Client: The target is a bacterial dehydrogenase.

Target sequence: MPMYFEDFEVGQRFTTPARTVTEADVVNFAGVSGDYNPIHTDAEFAKSTPFGQRIAHGLLVLSMLTGLRQRTGHFEGTVIAWLEIRNYKFLKPVLIGDTVRGESEILEKRETSKPDRGILVQRVRVYNQRGEVVQEGEFVTMVRRRPSPGA

Starting minibinder sequence: GKKLSEEYESDLYAAAMALADLQMHVAQNPSVNTPESRKDLAEAAALFRAAAKGDEKALLRLAQKEKELYKKYGAQNPALQAAVEEIIERYKNR

Backbone model:
């Protein structure tokens, strides 16, 4: 169900569906991004690194978080604009075969000069299948207020 | 869950990326792929293994080594080099 600015409360938390990171996802993201760093694309080289195998691009996982958030339905048709991604940290590697899911917490609601919208500041986290936080940061978005019921 | 702080884990990840970057630089540049550089990288890898267990002094030493190796072998990665400098600054007084 779409949520409007008024529907969010500071401290409210919600989670996304889960998604397994596949080799195809990493290959496709390398193609889209142009980031062919061997740590993502060369399995033999990756064996020699501290990770012992290929890792997903940090930005691939961040992009997956945005898609997982869309799958909640909470933001369908109500987000006017993304203003910032800030203080975003890549805490642990994400490997091919890992399953990730998102969590958000509403940190702040701000009024704007326009009566039809507000600004949400959310803490977002990405968890792996072991319950570890692999990424964390803040999303700042402009969200619609509920339309007036009549003139 | 692990008891390492989020800040430490983020720093550890950045240090791991820097080590991988230096390994790649050496592997791709025959003029610096020498017994000396391979020994330097092996020493950095050993420091990483200790740091991965929560040894903050090893993390500091790893970052100091990585800074040295970027200069010594002519590798350039401004973002990772900046991250390495931040690790040094954060842990040098601990």
């Amino acid at each position: 169900m779409p949520m409007y600015f008024e529907d969010f409360e500071v401290g409210q938390r919600f989670t996304t569906p889960a998604r397994t990171v596949t080799e195809a996802d990493v290959v496709n993201f390398a193609g889209v991004s142009g980031d062919y760093n061997p740590i993502h694309t060369d399995a033999e080289f990756a064996k020699s690194t501290p990770f012992g195998q290929r890792i997903a691009h940090g930005l691939l996982v961040l992009s997956m978080l945005t898609g997982l958030r869309q799958r909640t339905g909470h933001f369908e048709g109500t987000v006017i604009a993304w203003l910032e991604i800030r203080n975003y940290k890549f805490l642990k590697p994400v490997l091919i075969g890992d399953t990730v899911r998102g969590e958000s917490e509403i940190l702040e609601k701000r009024e704007t000069s326009k009566p039809d919208r507000g600004i949400l500041v959310q803490r977002v986290r990405v968890y792996n299948q072991r319950g570890e936080v692999v990424q964390e940061g803040e999303f700042v978005t402009m969200v619609r207020r509920r339309p007036s019921p009549g003139a | 869950g692990k008891k390492l702080s989020e800040e430490y884990e983020s720093d550890l990840y950045a240090a791991a990326m820097a080590l991988a970057d230096l390994q790649m630089h050496v592997a791709q540049n025959p003029s610096v792929n020498t017994p000396e550089s391979r020994k330097d990288l092996a020493e950095a890898a050993a420091l990483f293994r200790a740091a991965a267990k929560g040894d903050e002094k090893a993390l500091l030493r790893l970052a100091q080594k990585e800074k040295e190796l970027y200069k010594k072998y002519g590798a350039q990665n401004p973002a990772l080099q900046a991250a390495v400098e931040e690790i040094i600054e954060r842990y040098k007084n601990r």

Consultant: Every structure and binding outcome here comes from computation rather than experiment.

Client: In what direction, if any, would the binder mutations Ala16→Arg and Ala20→Pro move binding?

Consultant: Sharply downward, the predictions say. In the binder's first helix, Ala16 rests against target Pro50 and Phe51, and Ala20 against target Thr49. The mutant has no reliable bound structure. Arginine may crowd the interface, and proline may break the helix.

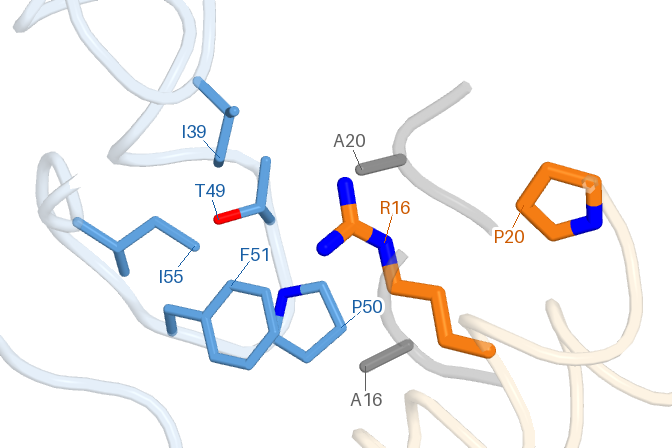
Ala16→Arg and Ala20→Pro near target Thr49, Pro50 and Phe51, with old side chains gray, new ones orange and target residues blue. Each close-up shows one of several predicted models, with close polar atoms joined by dashes; the text follows the consensus of the predictions, so the two can differ.

Client: If the binder carried Tyr13→Ala and Phe48→Tyr, would binding get stronger?

Consultant: No, it is predicted to weaken greatly, with no dependable placement. Binder Tyr13 lies against target Phe51, Phe90 and Pro93, while Phe48, in the second helix, meets target Pro50. Losing the Tyr13 ring plausibly leaves a gap, though the new hydroxyl at 48 could also hurt.

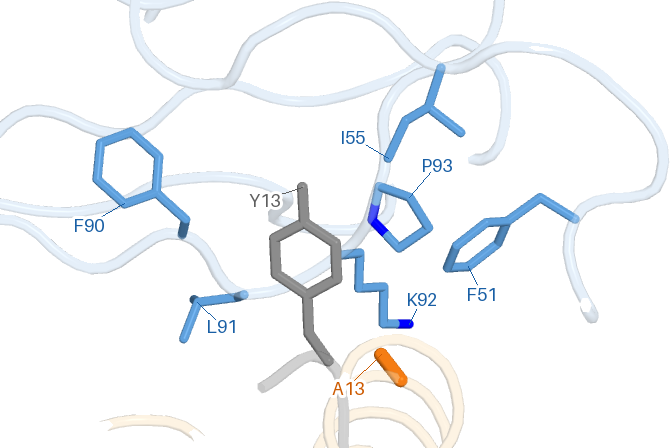
Tyr13→Ala near target Phe51, Phe90 and Pro93.

Client: True or false: a mutant with Ser10→Gln and Tyr13→Val binds about as well as the start?

Consultant: False; modelled binding is far worse, and its geometry uncertain. Binder Ser10 only grazes target Phe90 and Leu91. Valine is probably too short to replace the Tyr13 ring, but the glutamine may share the blame.

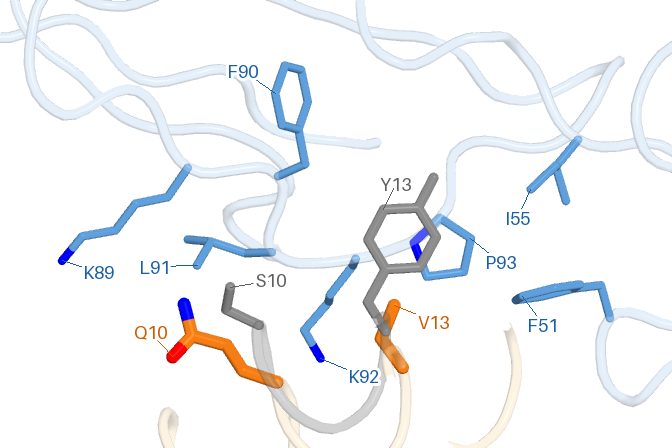
Ser10→Gln and Tyr13→Val near target Phe51, Phe90, Leu91 and Pro93.

Client: Do Lys2→Ile and Leu19→Pro favor binding or disfavor it?

Consultant: They strongly disfavor it in the predictions, and no convincing complex forms. Binder Lys2 sits in a loop without lasting target contact, whereas Leu19 touches target Pro50. Proline is the likelier culprit, since it cannot donate a helical backbone hydrogen bond.

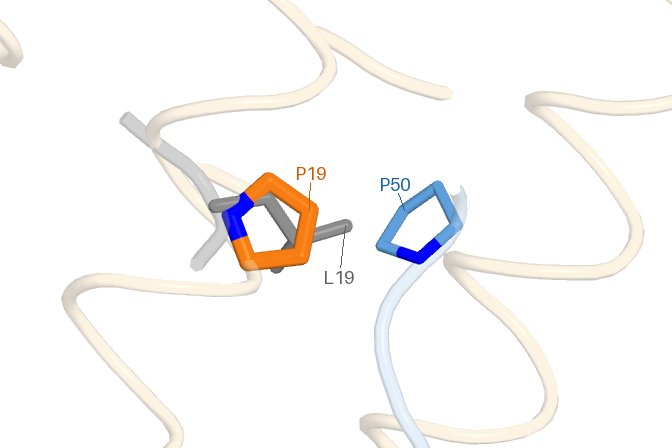
Leu19→Pro near target Pro50.

Client: Do Glu6→Lys, Met17→Glu and Phe48→Val make a better or a worse binder?

Consultant: A much worse one, as computed, with no trustworthy pose. Originally, binder Glu6 touches target Leu91 near Glu136, Met17 meets target Phe51, and Phe48 meets target Pro50. Lysine might suit the nearby acid, but a charge at 17 and a smaller side chain at 48 could spoil hydrophobic packing.

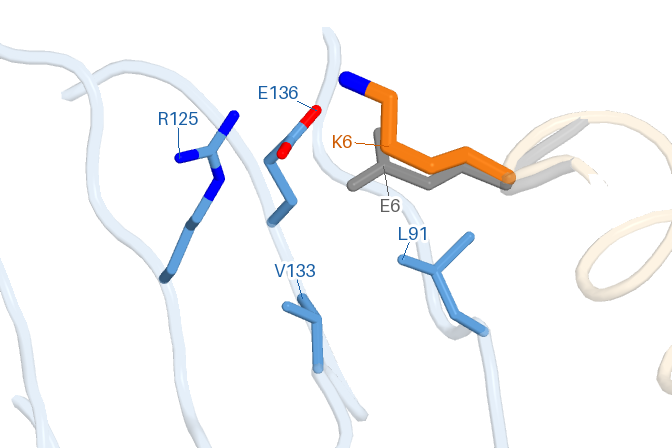
Glu6→Lys, laid onto the earlier design's pose, near target Leu91 and Glu136.

Client: Which way, if any, would Glu6→Ser alone move binding?

Consultant: Upward, by prediction. Binder Ser6 gives up the contact with target Leu91 but hydrogen-bonds to target Glu136. Replacing repulsion between two acids with a hydrogen bond probably explains the gain. This becomes the best design so far.

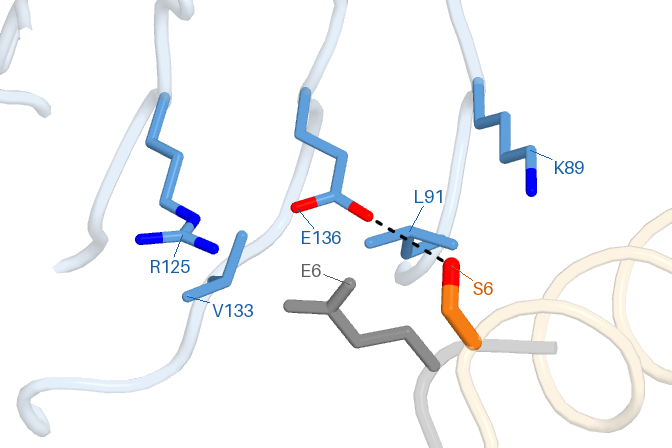
Glu6→Ser near target Leu91 and Glu136.

Client: If that design also carried Met24→Leu and Ala45→Met, would binding get stronger?

Consultant: Yes, it is expected to. Binder Leu24 touches target Pro38 and Phe45, as the methionine does. In the binder's second helix, Met45 reaches target Thr49 and Pro50, where alanine makes no stable contact. That added packing may be the reason, though neither mutation is tested alone. Both carry forward.

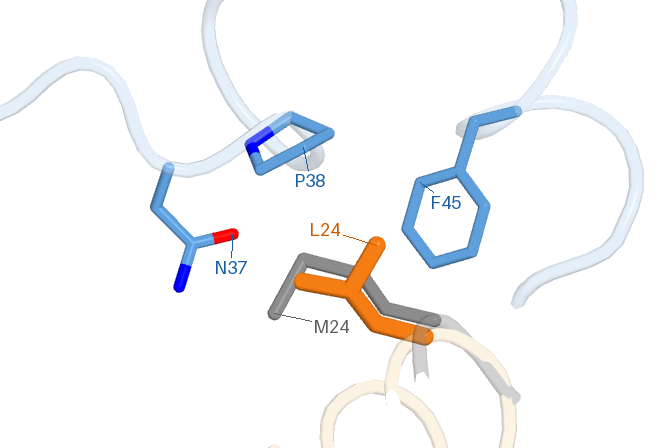
Met24→Leu near target Pro38 and Phe45.

Client: True or false: adding Glu7→Gln, Ala16→Gly and Ala79→Ser leaves binding about equal?

Consultant: False; predicted binding improves. Binder Gln7 newly brushes target Lys89, Gly16 keeps only a trace of alanine's contact with target Pro50 and Phe51, and position 79, in the fourth helix, stays off the interface. Binder Tyr13 gains contact with target Lys92. Glycine may let the helix settle differently, but the credit cannot be assigned. All three are kept.

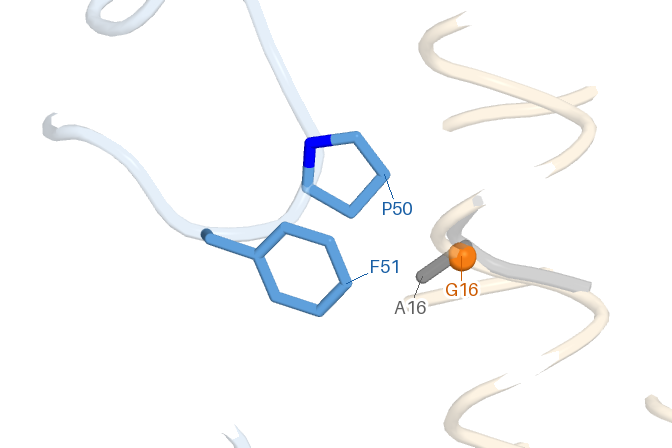
Ala16→Gly near target Pro50 and Phe51.

Client: Do Glu9→Arg, Tyr13→Arg and Leu19→His favor binding or disfavor it?

Consultant: They heavily disfavor modelled binding, leaving the pose unresolved. Binder Glu9 forms a salt bridge with target Lys92, which both arginines might repel. The mutant also replaces the well-packed Tyr13 ring and makes position 19, a partner of target Pro50, more polar.

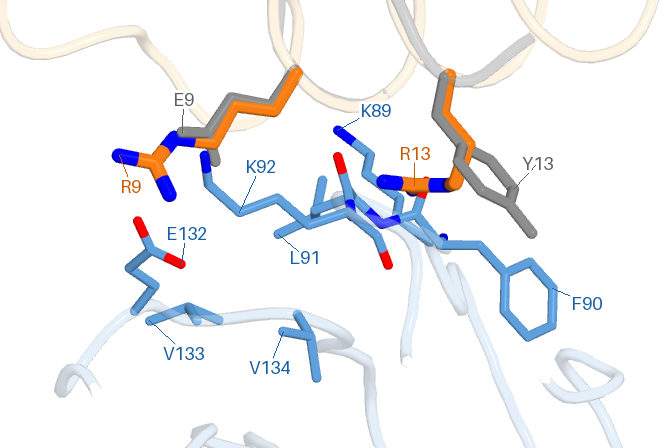
Glu9→Arg and Tyr13→Arg, laid onto the earlier design's pose, near target Phe90, Leu91 and Lys92.

Client: Does Ala20→Tyr make a better or a worse binder?

Consultant: A worse one, by prediction. Binder Tyr20 keeps target Thr49, adds contacts with target Ile39 and Phe45, and hydrogen-bonds to the Ile39 backbone. Meanwhile target Phe45 gains binder Ala27 but loses binder Gln23. The ring may displace packing that matters more than what it adds.

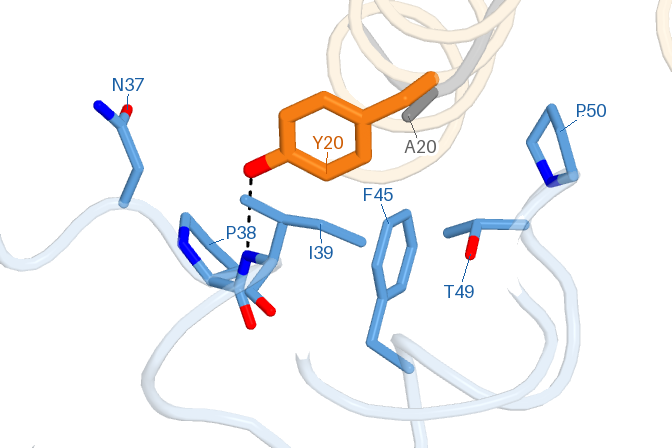
Ala20→Tyr near target Ile39, Phe45 and Thr49.

Client: In what direction would Gln23→Asn and Leu24→Trp move binding?

Consultant: Downward, as computed. Binder Gln23 lies against target Phe45 and hydrogen-bonds to the backbone of target Ser48; the shorter asparagine scarcely reaches either. Binder Trp24 retains leucine's partners, target Pro38 and Phe45. Lost reach seems the likely cause, although tryptophan's bulk may contribute.

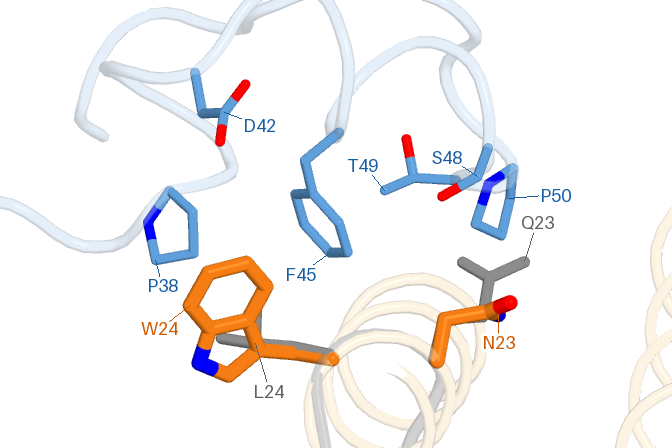
Gln23→Asn and Leu24→Trp near target Pro38, Phe45 and Ser48.

Client: With Tyr13→Glu and Gln23→Tyr, would binding get stronger?

Consultant: No, it is predicted to be far weaker, with no credible bound arrangement. Glutamate brings charge to the largely nonpolar target patch around Phe51, Ile55 and Phe90, and tyrosine may be unable to reproduce glutamine's hydrogen bond to target Ser48.

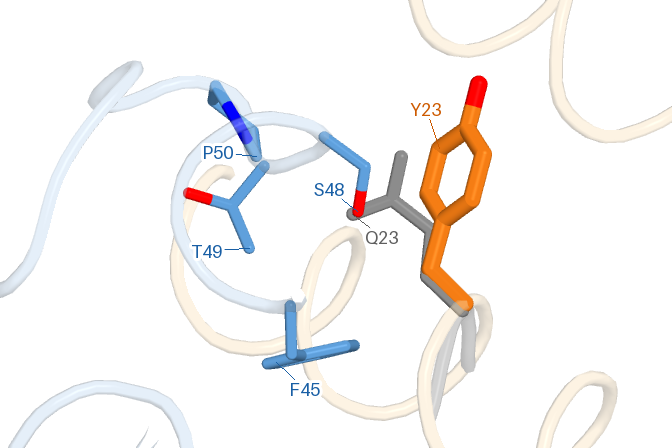
Gln23→Tyr, laid onto the earlier design's pose, near target Phe45 and Ser48.

Client: True or false: a mutant with Glu9→Leu and Arg49→Lys about equals the best design so far?

Consultant: False; its expected binding is better. Binder Leu9 gives up the salt bridge but lies against target Leu91 and Lys92, and binder Ser6 and Tyr13 both gain contact with Leu91. Binder position 49 has no persistent target contact either way. Nonpolar packing plausibly outweighs the lost charge pair, though leucine's effect is not isolated. Both mutations stay.

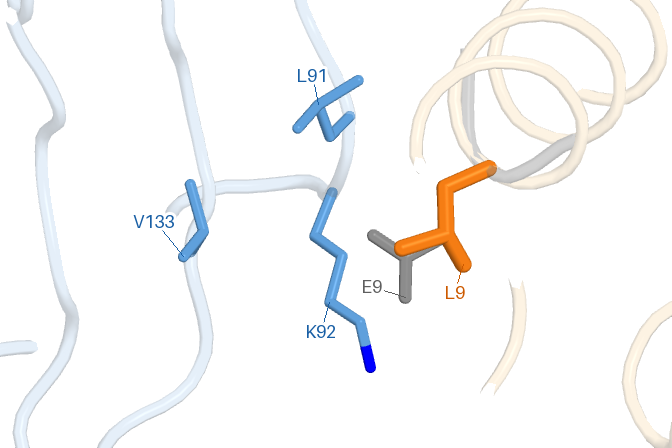
Glu9→Leu near target Leu91 and Lys92.

Client: Do Leu9→Val, Tyr13→Phe and Leu19→Met favor binding or disfavor it?

Consultant: They disfavor it in the predictions. Binder Val9 loses target Leu91, and binder Ser6 loses both Leu91 and its hydrogen bond to target Glu136. Binder Phe13 keeps the ring's contacts and adds target Ile55, while Met19 still meets target Pro50. Loosening around positions 6 and 9 may be responsible, so this does not show that tyrosine's hydroxyl is needed.

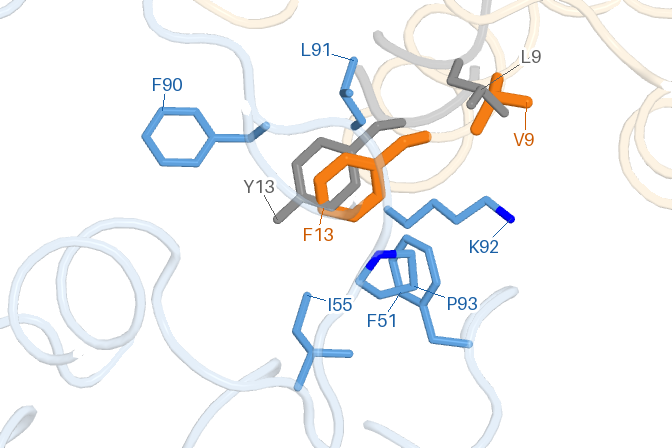
Leu9→Val and Tyr13→Phe near target Phe51, Leu91 and Lys92.

Client: Do Gly16→Ile, Leu19→Tyr and Phe48→Tyr give a better or a worse binder?

Consultant: A far worse one, as modelled. Binder Ile16 presses on target Pro50 and Phe51, which glycine only skims. Binder Tyr19 keeps Pro50, but Tyr48 loses it. Although binder Met17 gains target Ile55 and Gln23 gains target Thr49, binder Ser6, Leu9 and Tyr13 lose target Leu91, Lys92 and Phe51, respectively. The added bulk may lever the helix out of place.

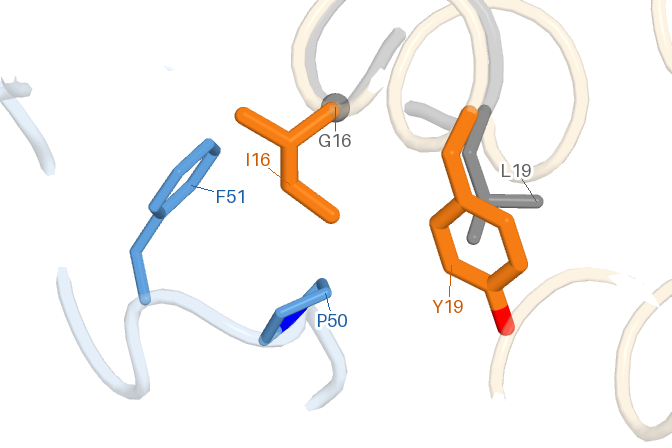
Gly16→Ile and Leu19→Tyr near target Pro50 and Phe51.

Client: Which design ranks highest overall?

Consultant: The one combining Glu6→Ser, Glu7→Gln, Glu9→Leu, Ala16→Gly, Met24→Leu, Ala45→Met, Arg49→Lys and Ala79→Ser. It is predicted to bind far better than the start, with a confidently modelled interface.

Its sequence: GKKLSSQYLSDLYAAGMALADLQLHVAQNPSVNTPESRKDLAEAMALFKAAAKGDEKALLRLAQKEKELYKKYGAQNPSLQAAVEEIIERYKNR

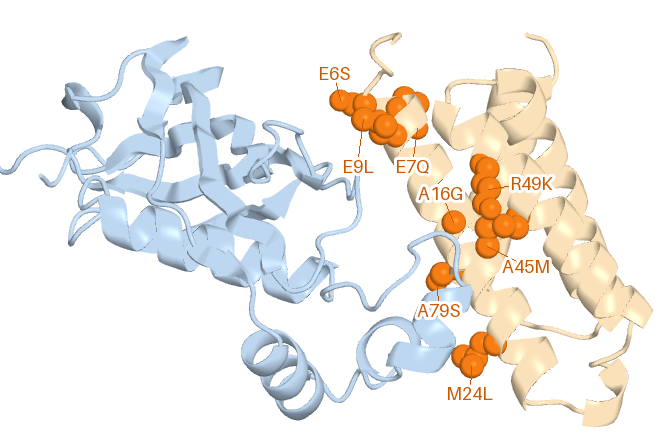
The whole final complex, with the target pale blue, the binder pale orange and side chains that differ from the start as orange spheres.

Client: What does this target want from a binder?

Consultant: The predictions favor a mostly nonpolar helix face laid across the target loops bearing Pro50, Phe51 and Phe90 to Pro93. At its center is an aromatic ring, binder Tyr13, with Leu9 against target Leu91 and Lys92, and Met17 against target Ile39 and Phe51. Hydrophobic binder residues Leu19, Met45 and Phe48 surround target Pro50, and Leu24 covers target Pro38 and Phe45. Hydrogen bonds flank this core, from binder Ser6 to target Glu136 and from binder Gln23 to the target's Ser48 backbone. Binder positions 16 and 20 appear to do best small.

The predictions argue against proline within the first helix, bulk at 16 or 20, an acid at 6, charge at 13 or 17, and shortening Leu9, Tyr13 or Gln23. Only Glu6→Ser and Ala20→Tyr are assessed alone, so the other preferences are inferred from combined mutations.